Q: The target is a carrier domain-containing protein from Sphingobacteriaceae: MTIKEALTTKAENLSLSSAKVELALYEANFDGATEYNAELQGMQLDLVYVTLLLESISVSEVREDDVSIKFTSDLKGIVSAIMRKWGLVDPFAPARPTVKQKQIW

The starting binder is a nanobody, numbered sequentially along its chain: EVQLVESGGGLVQAGESLRLSCAASGSTDFIYYMGWYRQPPGKQREGVAAIIGFHMTIYAESVKGRFAISKANAKNTVYLQMNSLRPEDTAVYYCKVGREYGSYWGQGTQVTVSS

Backbone model:
Amino acid sequence: MTIKEALTTKAENLSLSSAKVELALYEANFDGATEYNAELQGMQLDLVYVTLLLESISVSEVREDDVSIKFTSDLKGIVSAIMRKWGLVDPFAPARPTVKQKQIW
Amino acid sequence: EVQLVESGGGLVQAGESLRLSCAASGSTDFIYYMGWYRQPPGKQREGVAAIIGFHMTIYAESVKGRFAISKANAKNTVYLQMNSLRPEDTAVYYCKVGREYGSYWGQGTQVTVSS
């Protein structure tokens, strides 16, 4: 599959226009028409998706209704999971880490 | 291959400020992620702040409002402005950059905040 097809599939929950997908790829220096290689390009494409998620969170938080709150919470969970997958800064990390060394004992 | 040089660490008193710098050189095309991490004494390394893509900034909750990340686009340099420092901010601070085919770490710079 192409890089554009891959990002379109990842971001289908955001209902983005084709133009928005193309712009996001352009800003990340991707040629959307080239073959997607998940082993080599997976982190950067996931980060492009994270920028789209963060933008959508920012817009949705302005509305302050029940549907927007649940939608925003779902998107924050996705951001957190992606950032943890790659060992990156997680802006929505829980404040209470369990001490894993106790469990190893 | 990317080389990272951190600077700006030191010993300061609580309530003071420091500015850390991380200069990236080498194959710096396609750097999409630049971030700061810290490792407090006897603890695991934790994320502090990052810039994703062109201008998206993110922060750990513990530093939000006190720390500011920025970059000088022409120099592939990321800065961490640390204000209202507390003893619990004492750590070795590391710069990390991510590009298309991997990520790279700096060697770290010590920040010590005395009470």
């Amino acid at each position: 599959m192409t890089i554009k097809e891959a990002l379109t599939t990842k971001a289908e929950n955001l209902s983005l226009s084709s133009a928005k997908v193309e712009l996001a790829l352009y800003e990340a220096n991707f040629d959307g028409a080239t073959e997607y290689n998940a082993e080599l390009q997976g982190m950067q494409l996931d980060l492009v998706y994270v920028t789209l998620l963060l933008e959508s969170i920012s817009v949705s938080e302005v509305r302050e209704d029940d549907v927007s709150i649940k939608f925003t919470s779902d998107l924050k969970g996705i951001v957190s999971a992606i950032m943890r997958k790659w060992g990156l800064v997680d802006p929505f990390a829980p404040a209470r880490p369990t001490v894993k060394q106790k469990q190893i004992w | 291959e990317v080389q990272l040089v951190e600077s700006g660490g030191g010993l300061v008193q609580a309530g003071e400020s420091l500015r850390l710098s991380c200069a990236a050189s080498g194959s710096t095309d396609f750097i999409y992620y630049m971030g700061w991490y810290r490792q407090p004494p006897g603890k695991q390394r934790e994320g502090v702040a990052a810039i994703i893509g062109f201008h998206m900034t993110i922060y750990a909750e513990s530093v939000k409002g006190r720390f500011a990340i920025s970059k000088a686009n022409a120099k592939n340099t990321v800065y961490l402005q640390m204000n209202s420092l507390r003893p619990e901010d004492t750590a070795v601070y590391y710069c990390k950059v991510g590009r298309e085919y991997g990520s790279y770490w700096g060697q770290g710079t010590q920040v010590t905040v005395s009470s």

A: All structures and binding changes discussed here are computed predictions, not measurements.

Q: Are the binder substitutions Asp29 to Gly, Gly53 to Leu and His55 to Arg tolerated without loss of affinity?

A: Yes, predicted affinity is about unchanged. None of the old residues holds a steady contact. Leu53 now packs against target Ala28 and Val48, and Arg55 forms a salt bridge with target Glu27. However, binder Tyr32 gives up those same two hydrophobic partners for target Met43, which may offset the gain. The starting design remains the parent.

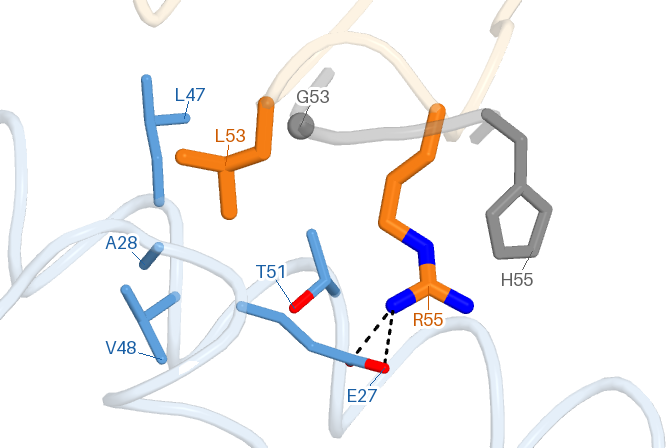
Gly53 to Leu and His55 to Arg near target Glu27, Ala28 and Val48, with old side chains gray, new ones orange and target residues blue. Dashes in these pictures mark polar contacts in a single prediction; the discussion ignores those that don't recur across predictions.

Q: Is the variant with only Gly53 to Leu and His55 to Arg better, worse or a tie?

A: A predicted tie, so neither is kept. Leu53 meets target Ala28, Leu47 and Val48, and Arg55 again pairs with target Glu27. Binder Phe30 and Tyr32 lose some packing, so contacts seem to be largely redistributed.

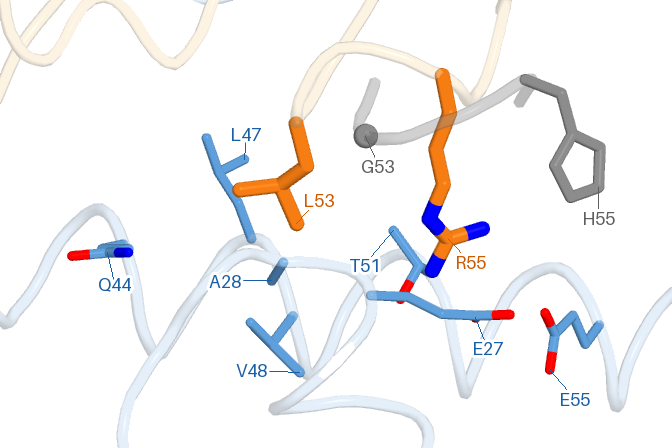
Gly53 to Leu and His55 to Arg near target Glu27, Ala28, Leu47 and Val48.

Q: Do Tyr32 to Phe, Ala50 to Pro and Tyr59 to Ser improve binding, or are they a liability?

A: They are a large predicted liability. In the parent, Tyr32 lies against the target helix around Leu47, and Ala50 touches target Val89. Proline might distort the binder's strand, but the variant has no reliable pose to show this.

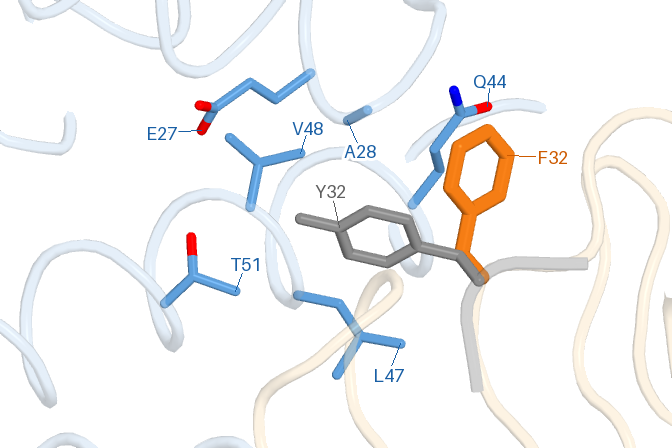
Tyr32 to Phe near target Ala28, Gln44, Leu47, Val48 and Thr51.

Q: Does affinity hold with His55 to Arg and Glu100 to Gly?

A: No, predicted affinity drops. Arg55 finds no steady partner, position 100 only grazes the target before and after, and binder Phe30 loses target Asn29. These small changes don't clearly explain the decline.

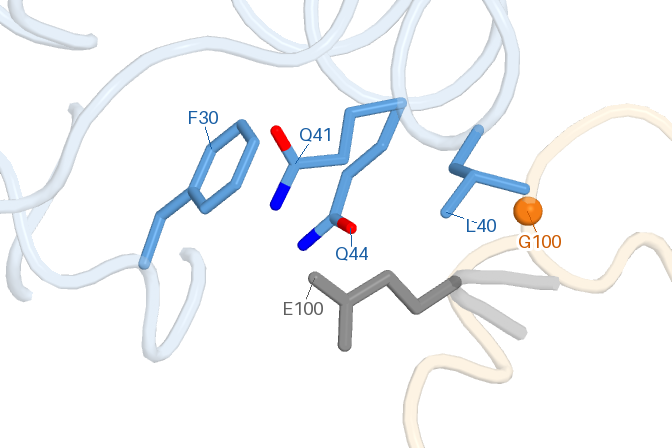
Glu100 to Gly near the target's Phe30, Leu40, Gln41 and Gln44.

Q: How would you tag Tyr59 to Ile, Gly98 to Arg and Tyr101 to Val: better, worse or tie?

A: Far worse in the prediction, with no dependable pose. The parent's Tyr101 rests on target Leu40, and its Gly98 skims target Met43. A long, charged arginine may suit that greasy spot poorly, though its effect isn't isolated.

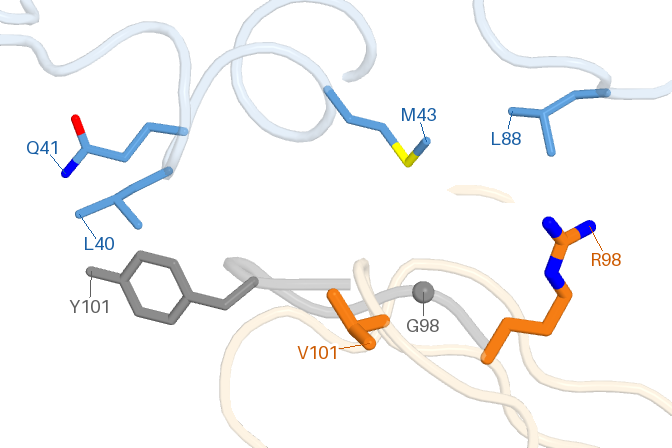
Gly98 to Arg and Tyr101 to Val near target Leu40 and Met43.

Q: Do Phe30 to Gly and Tyr101 to Trp help or hurt binding?

A: Neither; they are predicted to be neutral, and the parent stays. Position 30 loses its packing on target Asn29, and position 101 lets go of target Leu40. Neither contact appears essential in this parent.

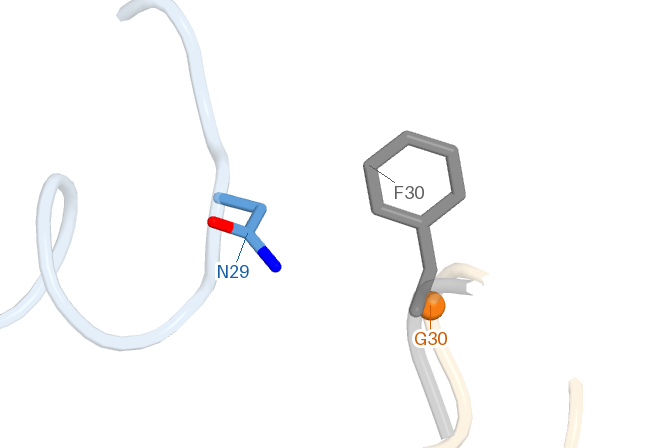
Binder Phe30 to Gly near target Asn29.

Q: Are Tyr33 to Lys, Ala50 to Ser and Glu100 to Asp tolerated?

A: No, predicted affinity falls sharply, and the binder's placement becomes uncertain. The parent's Tyr33 packs against target Leu47 and Leu88 and hydrogen-bonds to the backbone of target Val89, a residue that binder Ala50 also touches. Lysine and serine probably cover this hydrophobic patch poorly.

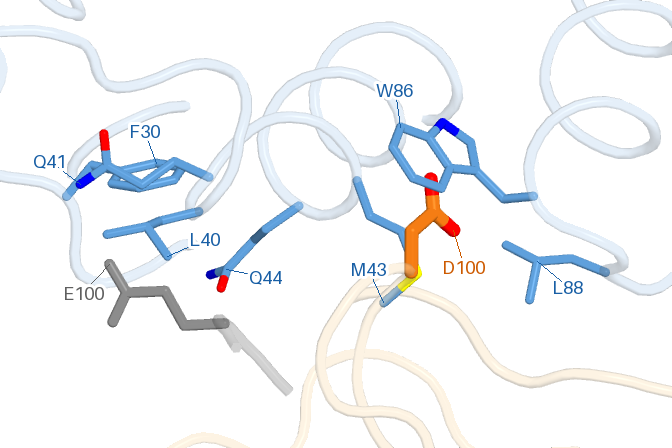
Glu100 to Asp, overlaid on the parent's pose, near target Leu40, Gln41 and Gln44.

Q: Better, worse or tie for Thr28 to Asp, Gly53 to Leu and Tyr101 to Asp?

A: Better, by prediction, and this becomes the parent. Leu53 reaches target Ala28, Val48 and Thr51, while binder Glu100 gains a hydrogen bond to target Asn29. Neither aspartate makes a steady contact, and the packing on target Leu40 is lost. Earlier variants with Leu53 only tied, so the leucine can't take sole credit.

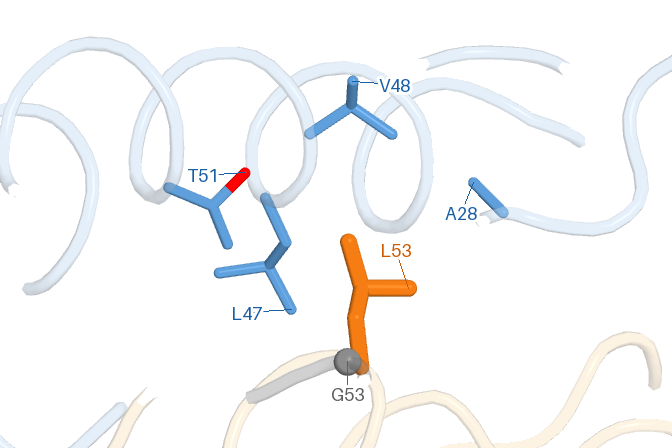
Gly53 to Leu near target Ala28, Val48 and Thr51.

Q: Are Tyr33 to Asp and Tyr59 to Ser an improvement or a liability?

A: A severe predicted liability, leaving no trustworthy pose. Tyr59 only brushes target Pro91 in the parent. The likelier cause is replacing the Tyr33 ring with a short, charged group beside target Leu47 and Leu88.

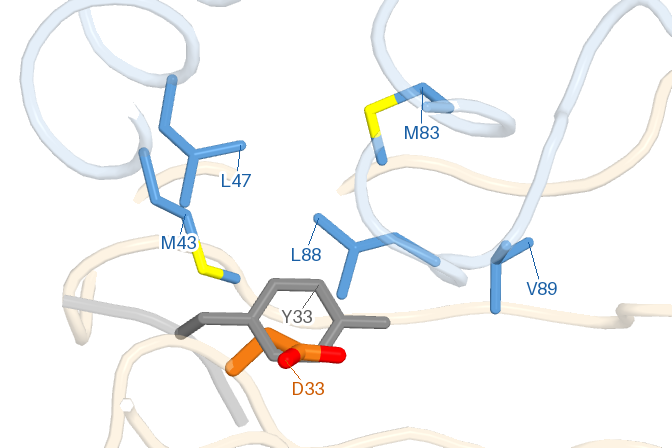
Tyr33 to Asp near target Leu47, Leu88 and Val89.

Q: Can the binder take Phe30 to Leu and Ile58 to Thr without losing affinity?

A: No, the computed loss is large, and the pose is unresolved. The parent's Phe30 covers target Ala28 and Asn29, and its Ile58 sits on target Val89 and Pro91. Smaller, polar threonine may weaken that hydrophobic contact, but either substitution could be responsible.

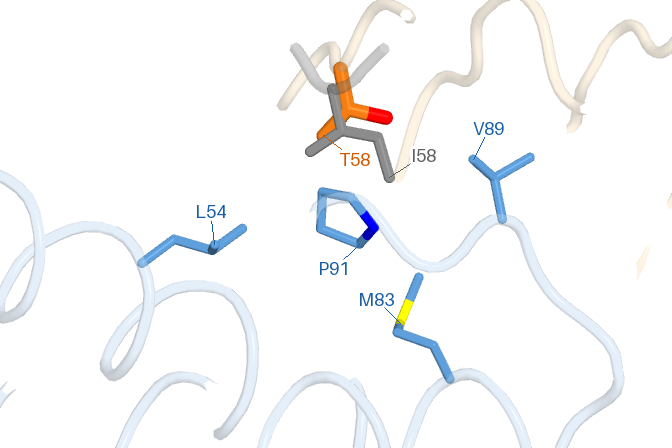
Ile58 to Thr near target Val89 and Pro91.

Q: Which tag fits His55 to Arg, Arg99 to Glu and Glu100 to Gly: better, worse or tie?

A: Better in predicted binding, and all three carry forward. Arg55 gains a salt bridge with target Glu55, Gly100 gives up the hydrogen bond to target Asn29, and binder Asp101 settles against target Leu40. Position 99 has no steady contact either way. Arg55 with Gly100 did worse in the starting design, so Glu99 or the changed parent may make the difference.

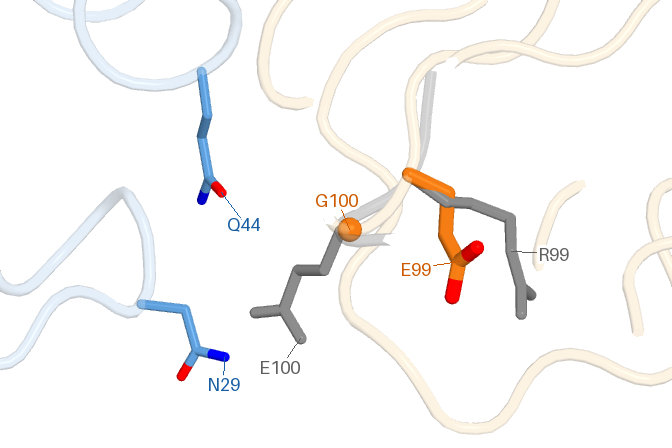
Glu100 to Gly and Arg99 to Glu, shown with target Asn29 and Gln44.

Q: Do Tyr32 to Ser, Tyr33 to Arg and Tyr59 to Trp strengthen or weaken binding?

A: They greatly weaken predicted binding, and no convincing pose emerges. The parent's Tyr32 and Tyr33 together cover target Met43, Gln44, Leu47 and Leu88. Removing both rings plausibly strips out the hydrophobic center of the interface.

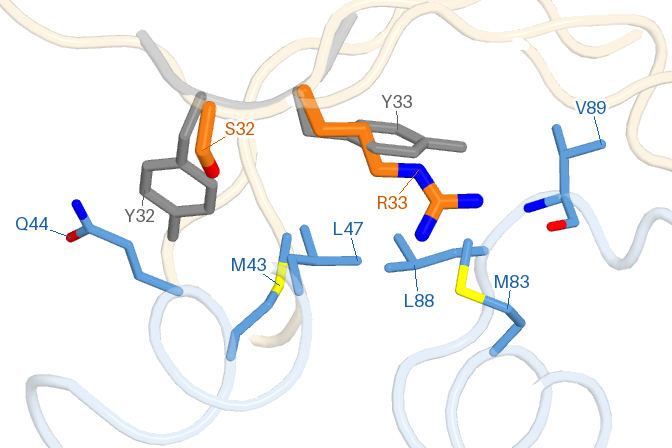
Tyr33 to Arg and Tyr32 to Ser, overlaid on the parent's pose, near target Met43, Leu47 and Leu88.

Q: Are Gly98 to Val and Gly102 to Arg tolerated without loss of affinity?

A: Yes, and predicted affinity even improves, making this the parent. Val98 packs against target Met43, which glycine hardly reached, while position 102 still has no steady contact. The added hydrophobic packing is a reasonable explanation, though Arg102 could contribute indirectly.

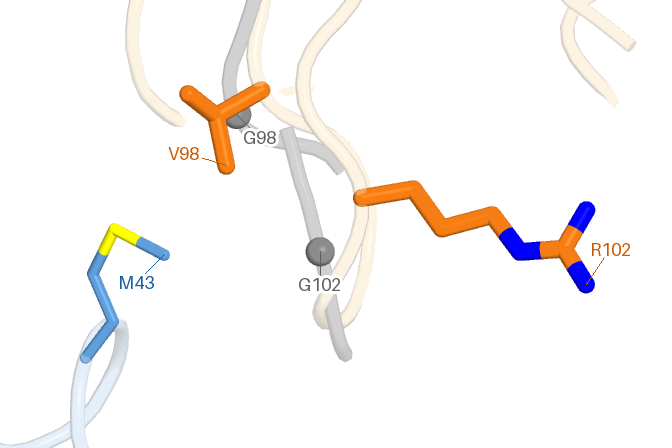
Gly98 to Val and Gly102 to Arg, shown with target Met43.

Q: Is the variant with Phe30 to Leu, Tyr33 to Trp and Leu53 to Ile better, worse or tied?

A: Much worse, as modelled, and it can't be placed reliably. The parent's Phe30 and Leu53 both touch target Ala28, and its Tyr33 bonds to the target backbone. The replacements are all hydrophobic, which suggests that shape or that hydrogen bond matters too.

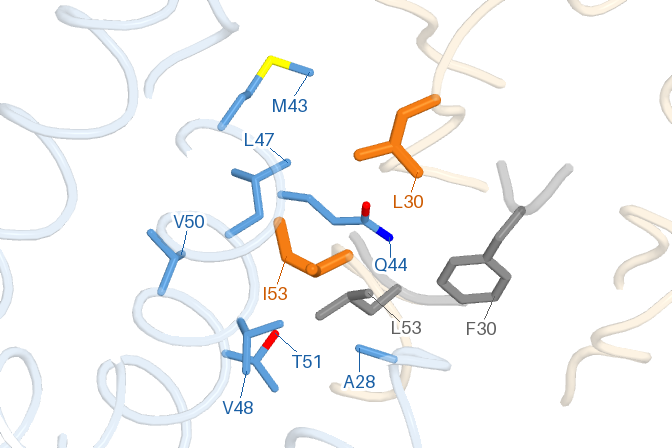
Binder Leu53 to Ile and Phe30 to Leu near target Ala28 and Val48.

Q: Do Ala50 to Trp and Met56 to Lys improve binding, or are they a liability?

A: They are a major predicted liability, with no settled pose. Tryptophan may be too bulky where alanine meets target Val89, and lysine brings a charge where methionine lies on target Thr51 and Leu54. The two effects can't be separated.

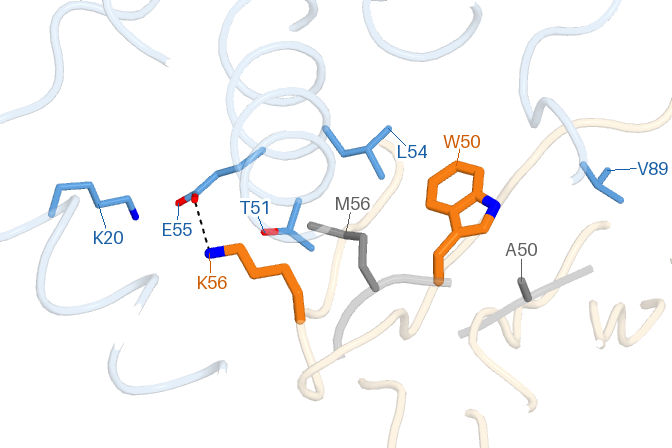
Met56 to Lys and Ala50 to Trp near target Thr51, Leu54 and Val89.

Q: Is affinity preserved with Phe30 to Tyr, Tyr32 to Phe and Leu53 to Ile?

A: No, it is predicted to fall. Both aromatic positions keep their partners, but Ile53 loses target Val48 and retains only target Ala28. Isoleucine branches closer to the backbone and may fit less well, although the added and removed hydroxyls could also matter.

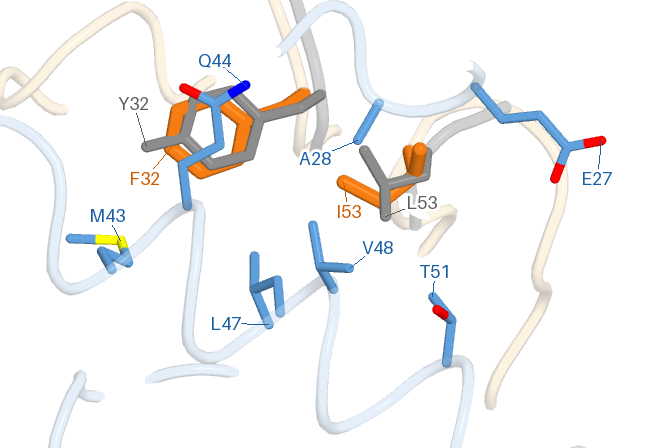
Tyr32 to Phe and Leu53 to Ile near target Ala28, Met43, Leu47 and Val48.

Q: Better, worse or tie for Asp29 to Gly, Leu53 to Phe and Thr57 to Lys?

A: Better in the prediction, and all three are kept. Phe53 retains target Ala28 and Val48 and adds target Gln44, Leu47 and Thr51. Binder positions 29 and 57 make no steady contact before or after, so the broad ring lying across the helix is the likeliest contributor, though it isn't tested alone.

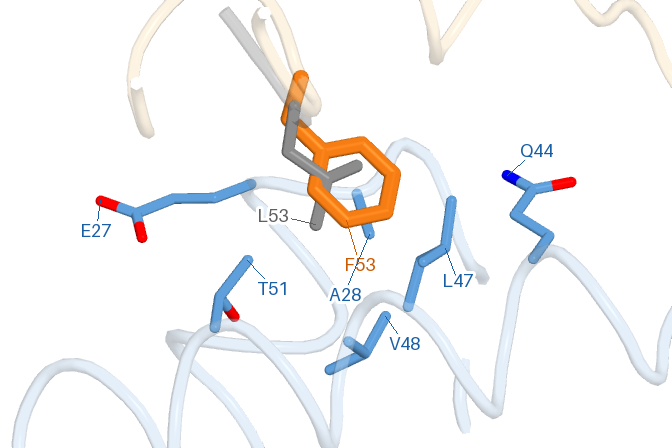
Leu53 to Phe near target Ala28, Gln44, Leu47, Val48 and Thr51.

Q: Which design is best overall?

A: That variant, with a confidently modelled interface and far better predicted binding than the start. It carries Asp28, Gly29, Phe53, Arg55, Lys57, Val98, Glu99, Gly100, Asp101 and Arg102: EVQLVESGGGLVQAGESLRLSCAASGSDGFIYYMGWYRQPPGKQREGVAAIIFFRMKIYAESVKGRFAISKANAKNTVYLQMNSLRPEDTAVYYCKVVEGDRSYWGQGTQVTVSS

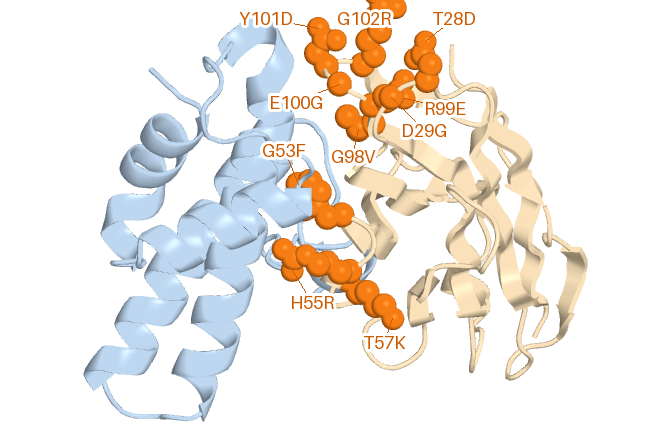
The whole final complex, with the target pale blue, the binder pale orange and side chains that differ from the start as orange spheres.

Q: What does this target want from a binder?

A: The predictions favor hydrophobic cover along the target helix from Met43 to Leu54. The binder supplies it with aromatic rings at Tyr32, Tyr33 and Phe53, supported by Ile52, Met56 and a compact Val98. On the target loop from Gly87 to Pro91, they favor backbone hydrogen bonds from binder Tyr33, Tyr37 and Lys96, with small Ala50 and hydrophobic Ile58 packed alongside. At the rim, binder Phe30 covers target Ala28 and Asn29, and Arg55 can pair with a target glutamate, Glu27 in the best design.

They argue against replacing binder Tyr33 or Ala50, since every variant doing so fares far worse. They also suggest avoiding isoleucine at binder position 53, a positive charge at 56 or 98, and a polar residue at 58. Each of these comes with other substitutions, so the individual warnings remain inferences.